The target, CRISPR type III-B/RAMP module-associated protein Cmr5: MSKLAELFENEAIKDFGKALRRALRIGEDYSSLVELEYVESKEQFVEAIKRFLRRYETLAKKGYKGKPLTRPKETSLVELMRLVDEYGVKLVRSALISYTLVKGGEENE

The starting antibody Fv, with heavy (HC) and light (LC) variable domains: VH: EVQLVESGGGLIQPGGSLRLSCSASEFTLSDYFMTWVRQAPGKGLEWVSIILNPKTMNYADSVKGRFSISRDDSRNTLYLQMNSLRAEDTAVYYCARMRESPSSAFWSQALDIWGQGTMVTVSS VL: QSALTQPPSASGSPGQSVTISCTGTRSNDFEDLYVSWYQQHPGKAPKLIISEDNIRPSGVPARFSGSKSGNRASLTVSGLQTEDEADYYCSSYDAFTMKFVFGTGTKVTVL

Computed backbone of the complex, before any changes:
């Protein structure tokens, strides 16, 4: 299995990918994906995730159809940073962007 | 009542080892991130260690390589193994619970429950 | 010793307000992090009084309030009472590095 395929199945990638997908589809947050595409260092990745989480906080409190949005878990953030250290920023950002853009039903069926 | 109780402190010579215990009552340790914080006599608070899960831990630079945090979920008890003790490790050691807050984008960072502390004295 | 910067002491008379500052350092910047505040009476364990910059846990009197702007946080104790005489510590936690840091501590004296 390729390293990208391994990352795509990682629970932290799924947790953040789902949040990015909700932000994109519900909040039209294209900025987070654009920022992620351009990160090349761990420092840039951290800043991109921080900006995403600030935007997501506002969206999550506002909610969708009367329900607050689920936030990524802190344990997922810790795992995400470990994945950056192990696999490098470019592979992790690719996994996050890919997960965000993929239709879940087509892959989970 | 939600409670943390430390034990295992005492007098030890430099180079010695001690294991501190922290027993939790009325909550499950594995549902929370747990920490150790110490305070030398007359000094301020100093963070020592954190455990998120059995494989994910971190330590202050001053104790890294000498101290090891762990927990036993079946006994609902947190541990701090302290090796190669030095005079500067003399302190009251507190265990404390960190709680995740659903109202925060960066999660709860507060230590909401503290034990009473146990004194460790490292002296010849 | 890596610590957030606090004044060593502050004082006020009963009924007055006391404000304690907490400033991040270059190595422990907290502009993008939450700050918590702890109260510690002599011989006792610390007690959480403010989380997430300005949130009071249940049971903490409303006279305690927190704020943060940039790399500077403040704890204000209004309507100062004798039982507020204690040491106060700020702290921050960086989830990206899993590191806590505490402030140097401020002794509040009620005159």
């Amino acid at each position: 299995m390729s390293k990208l395929a391994e990352l795509f199945e990682n629970e932290a990638i799924k947790d953040f990918g789902k949040a990015l997908r909700r932000a994109l589809r519900i909040g039209e947050d294209y900025s987070s994906l654009v920022e992620l595409e351009y990160v090349e260092s761990k420092e840039q990745f951290v800043e991109a995730i921080k900006r995403f989480l600030r935007r997501y906080e506002t969206l999550a409190k506002k909610g969708y159809k009367g329900k607050p949005l689920t936030r990524p878990k802190e344990t997922s953030l810790v795992e995400l940073m470990r994945l950056v250290d192990e696999y490098g920023v470019k592979l992790v950002r690719s996994a996050l962007i890919s997960y965000t853009l993929v239709k879940g039903g087509e892959e989970n069926e | 009542e939600v409670q943390l109780v430390e034990s295992g402190g005492g007098l030890i010579q430099p180079g010695g080892s001690l294991r501190l215990s922290c027993s939790a009552s009325e909550f499950t340790l594995s549902d929370y991130f747990m920490t150790w914080v110490r305070q030398a006599p007359g000094k301020g608070l100093e963070w020592v260690s954190i455990i998120l899960n059995p494989k994910t831990m971190n330590y202050a630079d001053s104790v890294k390589g000498r101290f090891s945090i762990s927990r036993d979920d079946s006994r609902n008890t947190l541990y701090l193994q302290m090796n190669s003790l030095r005079a500067e490790d003399t302190a009251v050691y507190y265990c404390a619970r960190m709680r995740e807050s659903p109202s925060s984008a960066f999660w709860s960072q507060a230590l909401d429950i503290w034990g009473q502390g146990t004194m460790v004295t490292v002296s010849s | 010793q890596s610590a957030l910067t606090q004044p060593p002491s502050a004082s006020g008379s009963p009924g007055q307000s006391v404000t304690i500052s907490c400033t991040g350092t270059r190595s422990n910047d907290f502009e993008d992090l939450y700050v918590s505040w702890y109260q510690q009476h002599p011989g006792k364990a610390p007690k959480l009084i403010i989380s997430e910059d300005n949130i009071r846990p249940s049971g903490v009197p409303a006279r305690f309030s927190g704020s943060k702007s940039g790399n500077r946080a403040s704890l204000t104790v209004s309507g100062l009472q004798t039982e507020d005489e204690a040491d106060y510590y700020c702290s921050s936690y960086d989830a990206f590095t899993m590191k806590f840091v505490f402030g140097t501590g401020t002794k509040v004296t009620v005159l």

The site on Cmr5 was mostly helical. It offered hydrophobic side chains (V46, I49, L53, L77, V78 and M81) among charged ones (E47, K50, R54, E57 and E74), next to a loop formed by R71, P72 and K73. The antibody engaged it chiefly through CDR-H3 and CDR-L3.

Antibody residues are labelled HC or LC, and unlabelled residues belong to the target. Numbering runs sequentially along each chain and follows no antibody scheme. Each mutant was built on and compared with the parent, the best design up to that point. All structures, gains, losses and neutral results here were computed, not measured.

The first mutant was HC S103->N/HC S104->R/LC M98->L. Both CDR-H3 serines had grazed E57 and R71, and the CDR-L3 methionine had rested on V78. Predicted binding was essentially unchanged, so the parent was kept. The new HC residues only brushed R71, and the leucine took over the V78 contact. HC W107 lost its hold on P72 and K73, while HC F106 picked up P72, perhaps in compensation.

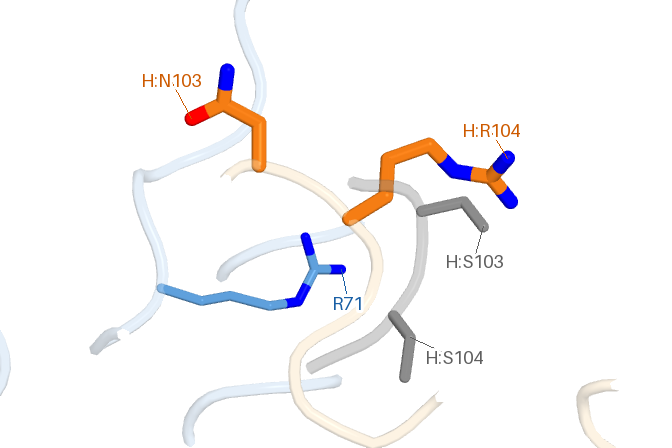
HC S103->N/HC S104->R near R71, with the old binder overlaid on the new pose, old side chains in gray, new ones in orange and target residues in blue. These views use one predicted model apiece and draw its polar contacts as dashes; the text counts only contacts that most of the models share.

In HC S103->P/LC Y93->W/LC F96->M, the same serine was replaced along with a tyrosine hydrogen-bonded to E74 and a phenylalanine nestled among V46, I49, K50, L77 and M81. The mutant underperformed in silico and was dropped. It could not be placed reliably on the target, so disruption of the CDR-L3 contacts was only a plausible cause.

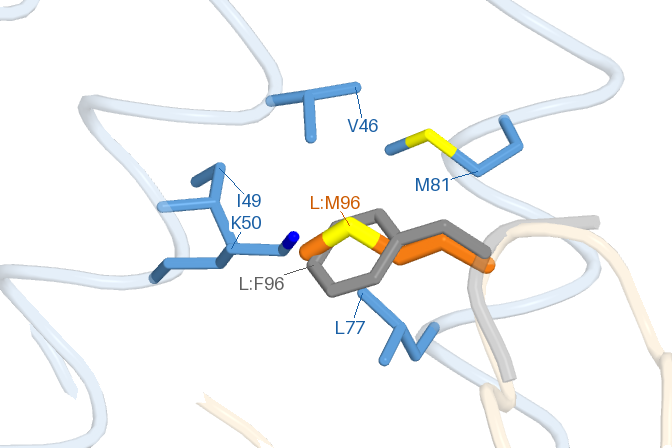
LC F96->M with V46, I49, K50, L77 and M81.

Next came HC F33->R/HC S104->W/HC W107->Y. The CDR-H1 phenylalanine had lain against E74 and T75, and the serine had skimmed E57 and R71. The CDR-H3 tryptophan had contacted L53, P72, K73, E74 and L77, with a hydrogen bond to the P72 backbone. Together the edits were predicted to boost binding, and this mutant became the parent. HC R33 formed a salt bridge with E74, HC W104 reached K61, and HC Y107 kept the contacts with L53, E74 and L77, although LC D32 lost its salt bridge to R54. Charge pairing or added surface may have helped, but no single edit could be credited.

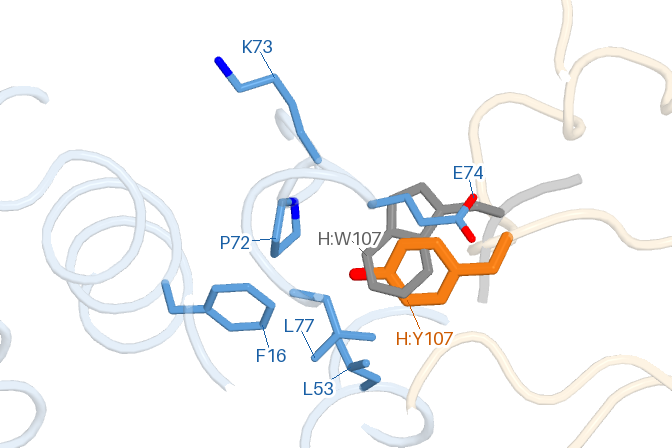
HC W107->Y with F16, L53, P72, K73, E74 and L77.

HC L52->R/HC P102->G/LC Y93->R replaced a CDR-H2 leucine touching E74, a CDR-H3 proline whose backbone bonded to R71, and the tyrosine bonded to E74. Predicted binding fell sharply, and the parent stayed. No dependable pose emerged to explain this. The arginines may have been hard to fit around E74 despite their complementary charge, or glycine may have loosened the loop.

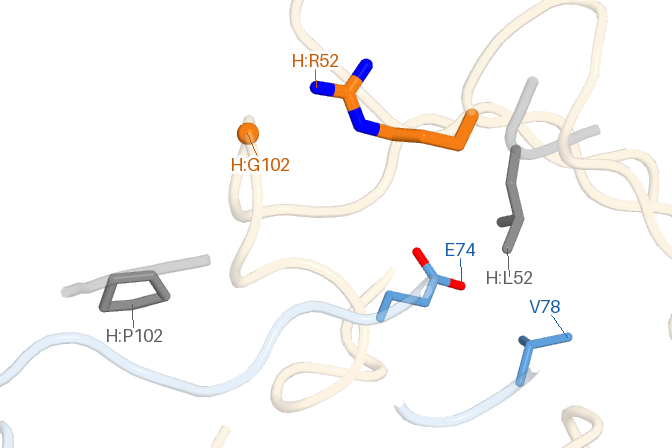
HC L52->R/HC P102->G with E74 and V78.

LC Y93->W/LC D94->E/LC F96->D changed only CDR-L3, where the tyrosine had bonded to E74, the aspartate had grazed K50, and the phenylalanine had covered the patch around V46 and L77. This mutant underperformed badly in silico and was discarded. Its placement was uncertain, but burying a carboxylate against hydrophobic side chains is generally costly, which made LC D96 a reasonable suspect.

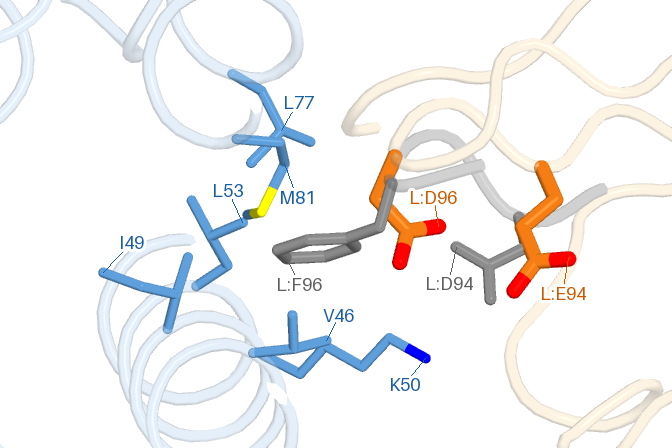
LC D94->E/LC F96->D with V46, I49, K50, L53, L77 and M81.

HC F106->L/HC Q109->H altered two CDR-H3 positions. The phenylalanine had touched L53, Y56, E57, R71 and P72, whereas the glutamine had no lasting contact. The pair outperformed the parent in silico and was carried forward. HC L106 kept only L53 and E57, and HC H109 made no steady contact in this model. Elsewhere, LC D32 regained its salt bridge to R54, LC F96 reached L53, and LC K68 no longer sat near the like-charged R54. The smaller leucine may have let the LC settle better, though the two edits were never tested apart.

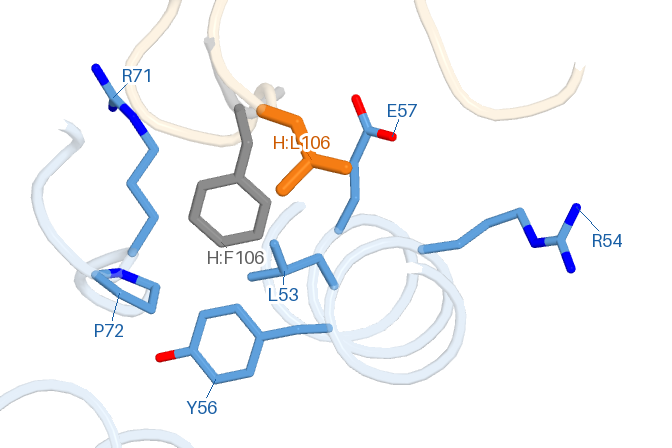
HC F106->L with L53, R54, Y56, E57, R71 and P72.

The single edit HC R33->Y exchanged the arginine that had formed a salt bridge with E74. It was predicted to boost binding greatly, giving a new parent. The tyrosine lay against E74, and the CDR-H3 contacts rearranged. HC E100 formed a salt bridge with R71, while HC W104 left K61 for Y56 and made a backbone hydrogen bond to E57. The backbone bonds from HC P102 and HC A105 to R71 disappeared. The gain belonged to this edit, but may have come partly through the neighboring loop. An acidic target residue evidently did not require a basic partner.

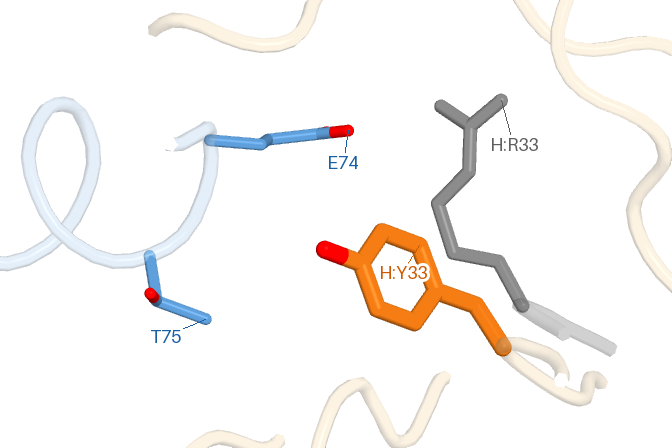
HC R33->Y with E74 and T75.

LC F96->L put a branched aliphatic side chain where the ring had met V46, I49, K50, L77 and M81. Predicted binding diminished steeply, and the phenylalanine was retained. Leucine kept most of those neighbors but missed I49, and the bond from HC W104 to E57 was lost. Hydrophobicity alone seemed insufficient here without the ring's reach and flat shape.

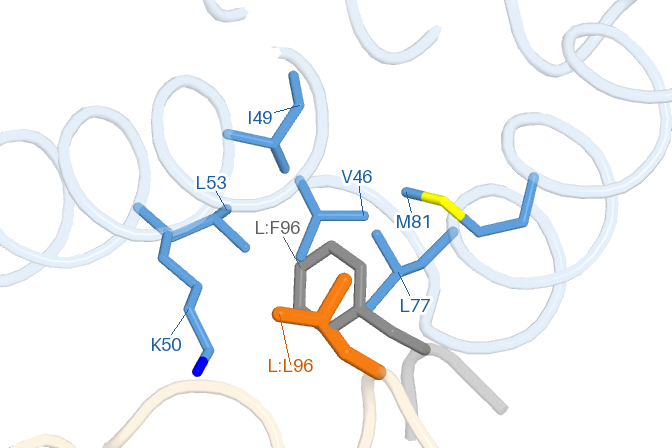
LC F96->L with V46, I49, K50, L53, L77 and M81.

LC M98->V shortened the side chain resting on V78. The mutant ran about level with the parent in silico and was not adopted. Valine still touched V78, as leucine had earlier, suggesting that several hydrophobic shapes could serve.

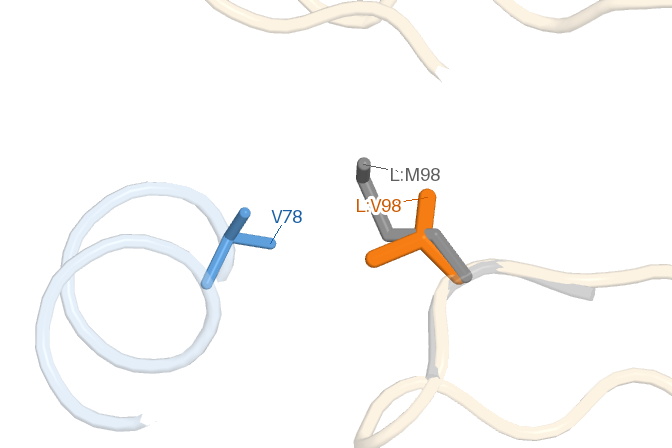
LC M98->V beside V78.

HC A110->F enlarged a CDR-H3 residue that had no stable contact with the target. The predicted effect was neutral, and the parent remained. The ring found no steady partner on Cmr5 either. HC A105 gained a contact with L53 while HC Y33 lost its packing on E74, shifts that may have cancelled out.

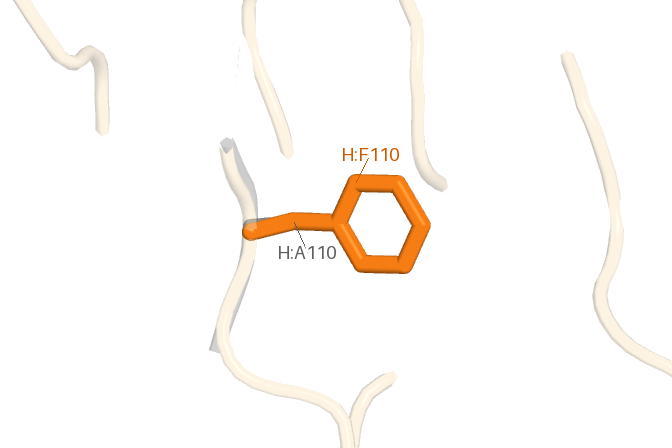
HC A110->F, with no target residue close enough to be drawn.

HC Y33->D/HC Y107->G replaced two tyrosines. The first had leaned on E74, and the second had contacted L53, R71, P72, E74 and L77 while hydrogen-bonding to the P72 backbone. The edits were predicted to diminish binding severely and were not kept. Aspartate put a negative charge beside E74, glycine made no lasting contact, and the rest of CDR-H3 lost interactions with Y56, E57 and R71. Both repulsion and lost packing probably contributed.

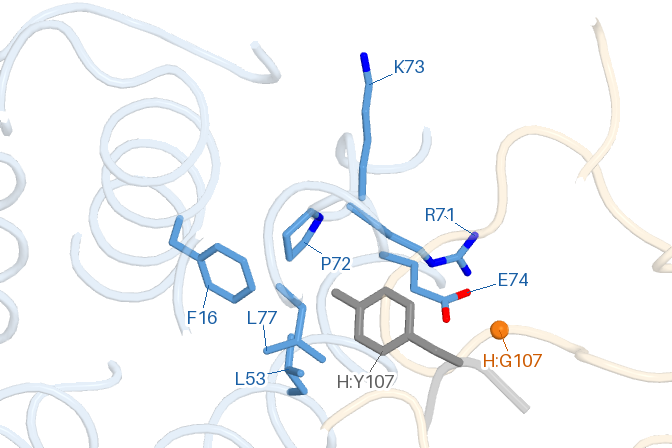
HC Y107->G with F16, L53, R71, P72, K73, E74 and L77.

HC Y107->H/LC F96->V changed the tyrosine spanning L53 and the target loop, together with the phenylalanine on the adjacent hydrophobic patch. In silico, the mutant fell far short of the parent and was set aside. There was no trustworthy pose to inspect, but the smaller side chains may have left both spaces underfilled.

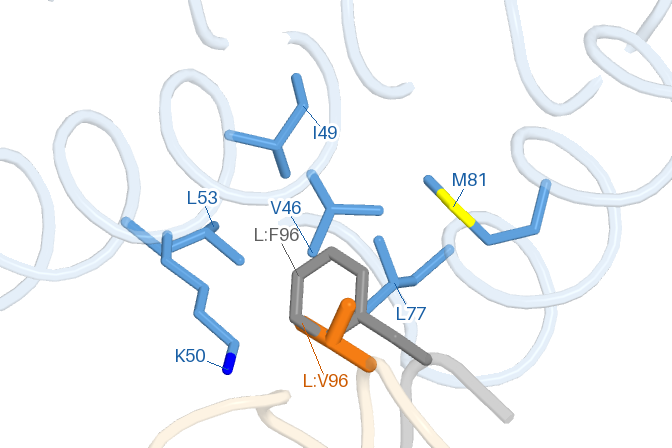
LC F96->V with V46, I49, K50, L53, L77 and M81.

LC F96->M then appeared alone, replacing the ring that sat among V46, I49, K50, L77 and M81. It underperformed by a wide margin in silico, so the parent stood. Methionine reached I49 but not M81. HC W104 lost its backbone bonds to E57 and R71, although HC L106 gained contacts. As with leucine, a nonaromatic side chain covered only part of the patch, and the effect appeared to spread to CDR-H3.

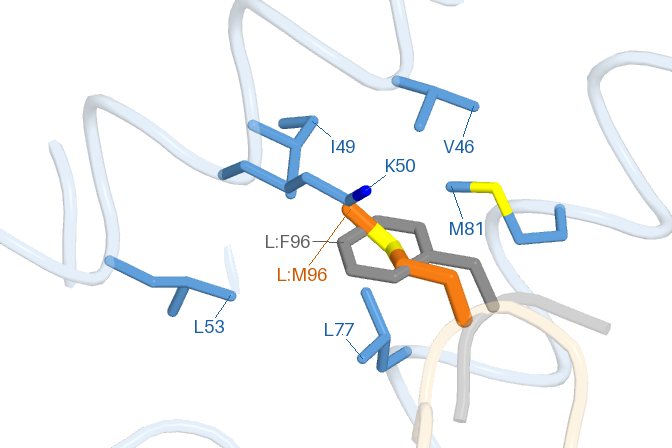
LC F96->M with V46, I49, K50, L53, L77 and M81.

In HC T56->G/HC E100->P, the original CDR-H2 threonine had touched V78 and the CDR-H3 glutamate had paired with R71. A large loss of binding was predicted, and neither edit was retained. Neither new residue engaged the target, and HC L52 slipped off T75. The cost could have come from these missing contacts or from the unusual backbone preferences of glycine and proline.

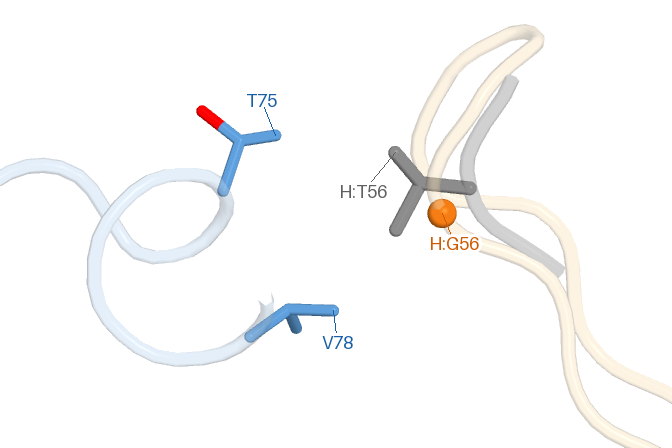
HC T56->G with T75 and V78.

HC L52->Q/HC Y107->K exchanged the leucine lying on E74 and T75 and the tyrosine set against L53, L77 and the target loop. The parent far outperformed this mutant in silico and was kept. The complex could not be modelled with confidence, though a flexible, charged lysine seemed a poor substitute for a ring between target leucines.

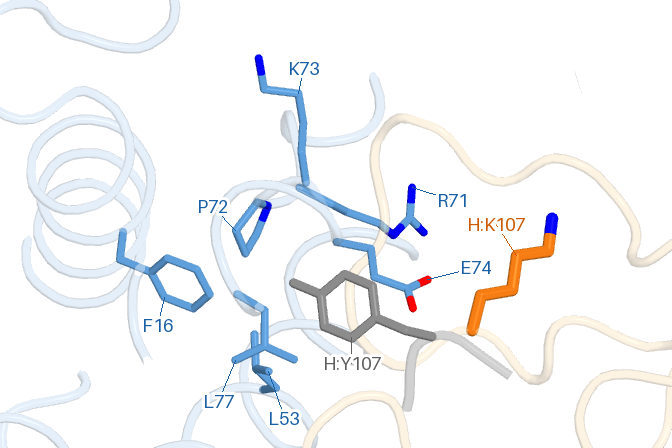
HC Y107->K with F16, L53, R71, P72, K73, E74 and L77.

HC R99->P/HC W104->S involved a CDR-H3 arginine with no persistent target contact and a tryptophan spread over Y56, E57, A60 and R71, with backbone bonds to E57 and R71. Predicted binding hardly moved, and the parent stayed. Serine kept only the backbone bond to R71, and the HC E100 salt bridge vanished, while HC L106 gained L53 and HC Y107 gained K73. The tryptophan and the salt bridge thus appeared replaceable, which suggested that the earlier HC T56->G/HC E100->P result reflected more than a lost charge pair.

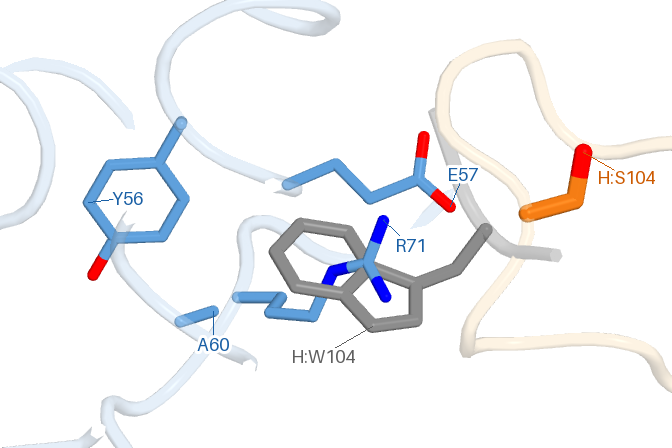
HC W104->S with Y56, E57, A60 and R71.

HC T56->I/HC Y107->H/LC D32->V replaced the threonine on V78, the tyrosine bonded to the P72 backbone, and a CDR-L1 aspartate near the like-charged E47. The combination was predicted to diminish binding greatly and was rejected. Isoleucine touched T75 and V78 and valine met K50, but histidine only grazed R71, and the antibody shifted on the target. Losing the tyrosine plausibly outweighed any local gains, although that edit was not isolated.

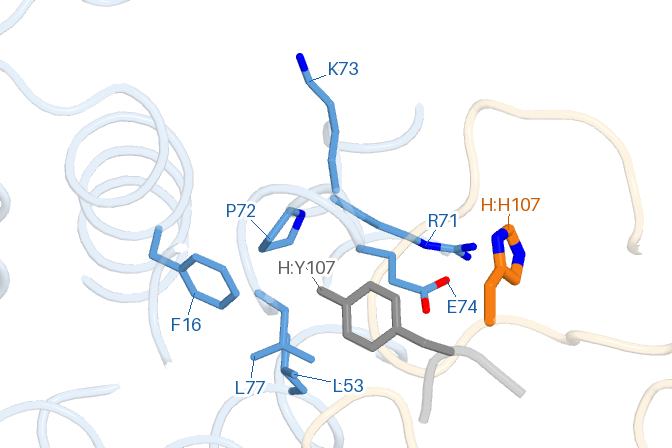
HC Y107->H with F16, L53, R71, P72, K73, E74 and L77.

The best design overall carried HC F33->Y/HC S104->W/HC F106->L/HC W107->Y/HC Q109->H with an unchanged LC. It far outperformed the starting antibody in silico, and its interface was modelled with confidence.

Its sequence was: VH: EVQLVESGGGLIQPGGSLRLSCSASEFTLSDYYMTWVRQAPGKGLEWVSIILNPKTMNYADSVKGRFSISRDDSRNTLYLQMNSLRAEDTAVYYCARMRESPSWALYSHALDIWGQGTMVTVSS VL: QSALTQPPSASGSPGQSVTISCTGTRSNDFEDLYVSWYQQHPGKAPKLIISEDNIRPSGVPARFSGSKSGNRASLTVSGLQTEDEADYYCSSYDAFTMKFVFGTGTKVTVL

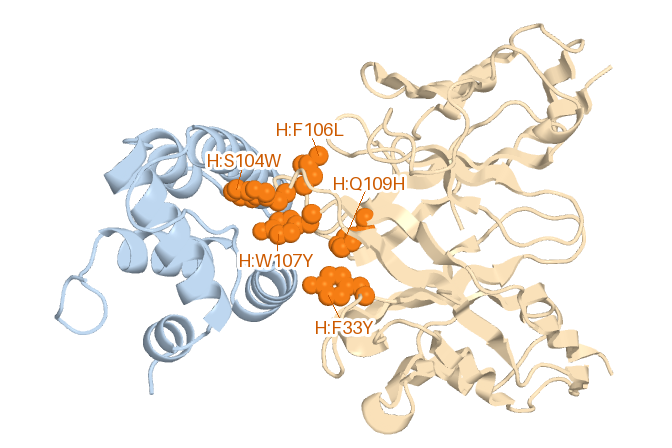
The whole final complex, with Cmr5 in pale blue, the antibody in pale orange and the side chains that differ from the start as orange spheres.

Taken together, the predictions favored a binder with two aromatic anchors. The better supported was LC F96 against V46, I49, K50, L77 and M81, where even leucine or methionine was costly. The other was HC Y107, which lay against L53 and L77 and bonded to the P72 backbone, as the original tryptophan had. Every mutant with glycine, histidine or lysine there fared much worse, though each also carried other edits.

Around E74, the predictions favored packing and hydrogen bonding. Tyrosine was strongly preferred to arginine at HC 33, HC L52 lay alongside, and LC Y93 and HC H109 supplied hydrogen bonds in the final model. V78 was covered by HC T56 and by LC 98, where methionine, leucine and valine all served. HC 103, HC 104 and HC 110 tolerated some substitutions, and HC 106 did not need a ring. The changes to avoid, by these predictions, were removing either anchor's six-membered ring and, less certainly, crowding E74 with charged side chains of either sign or combining glycine at HC 56 with proline at HC 100.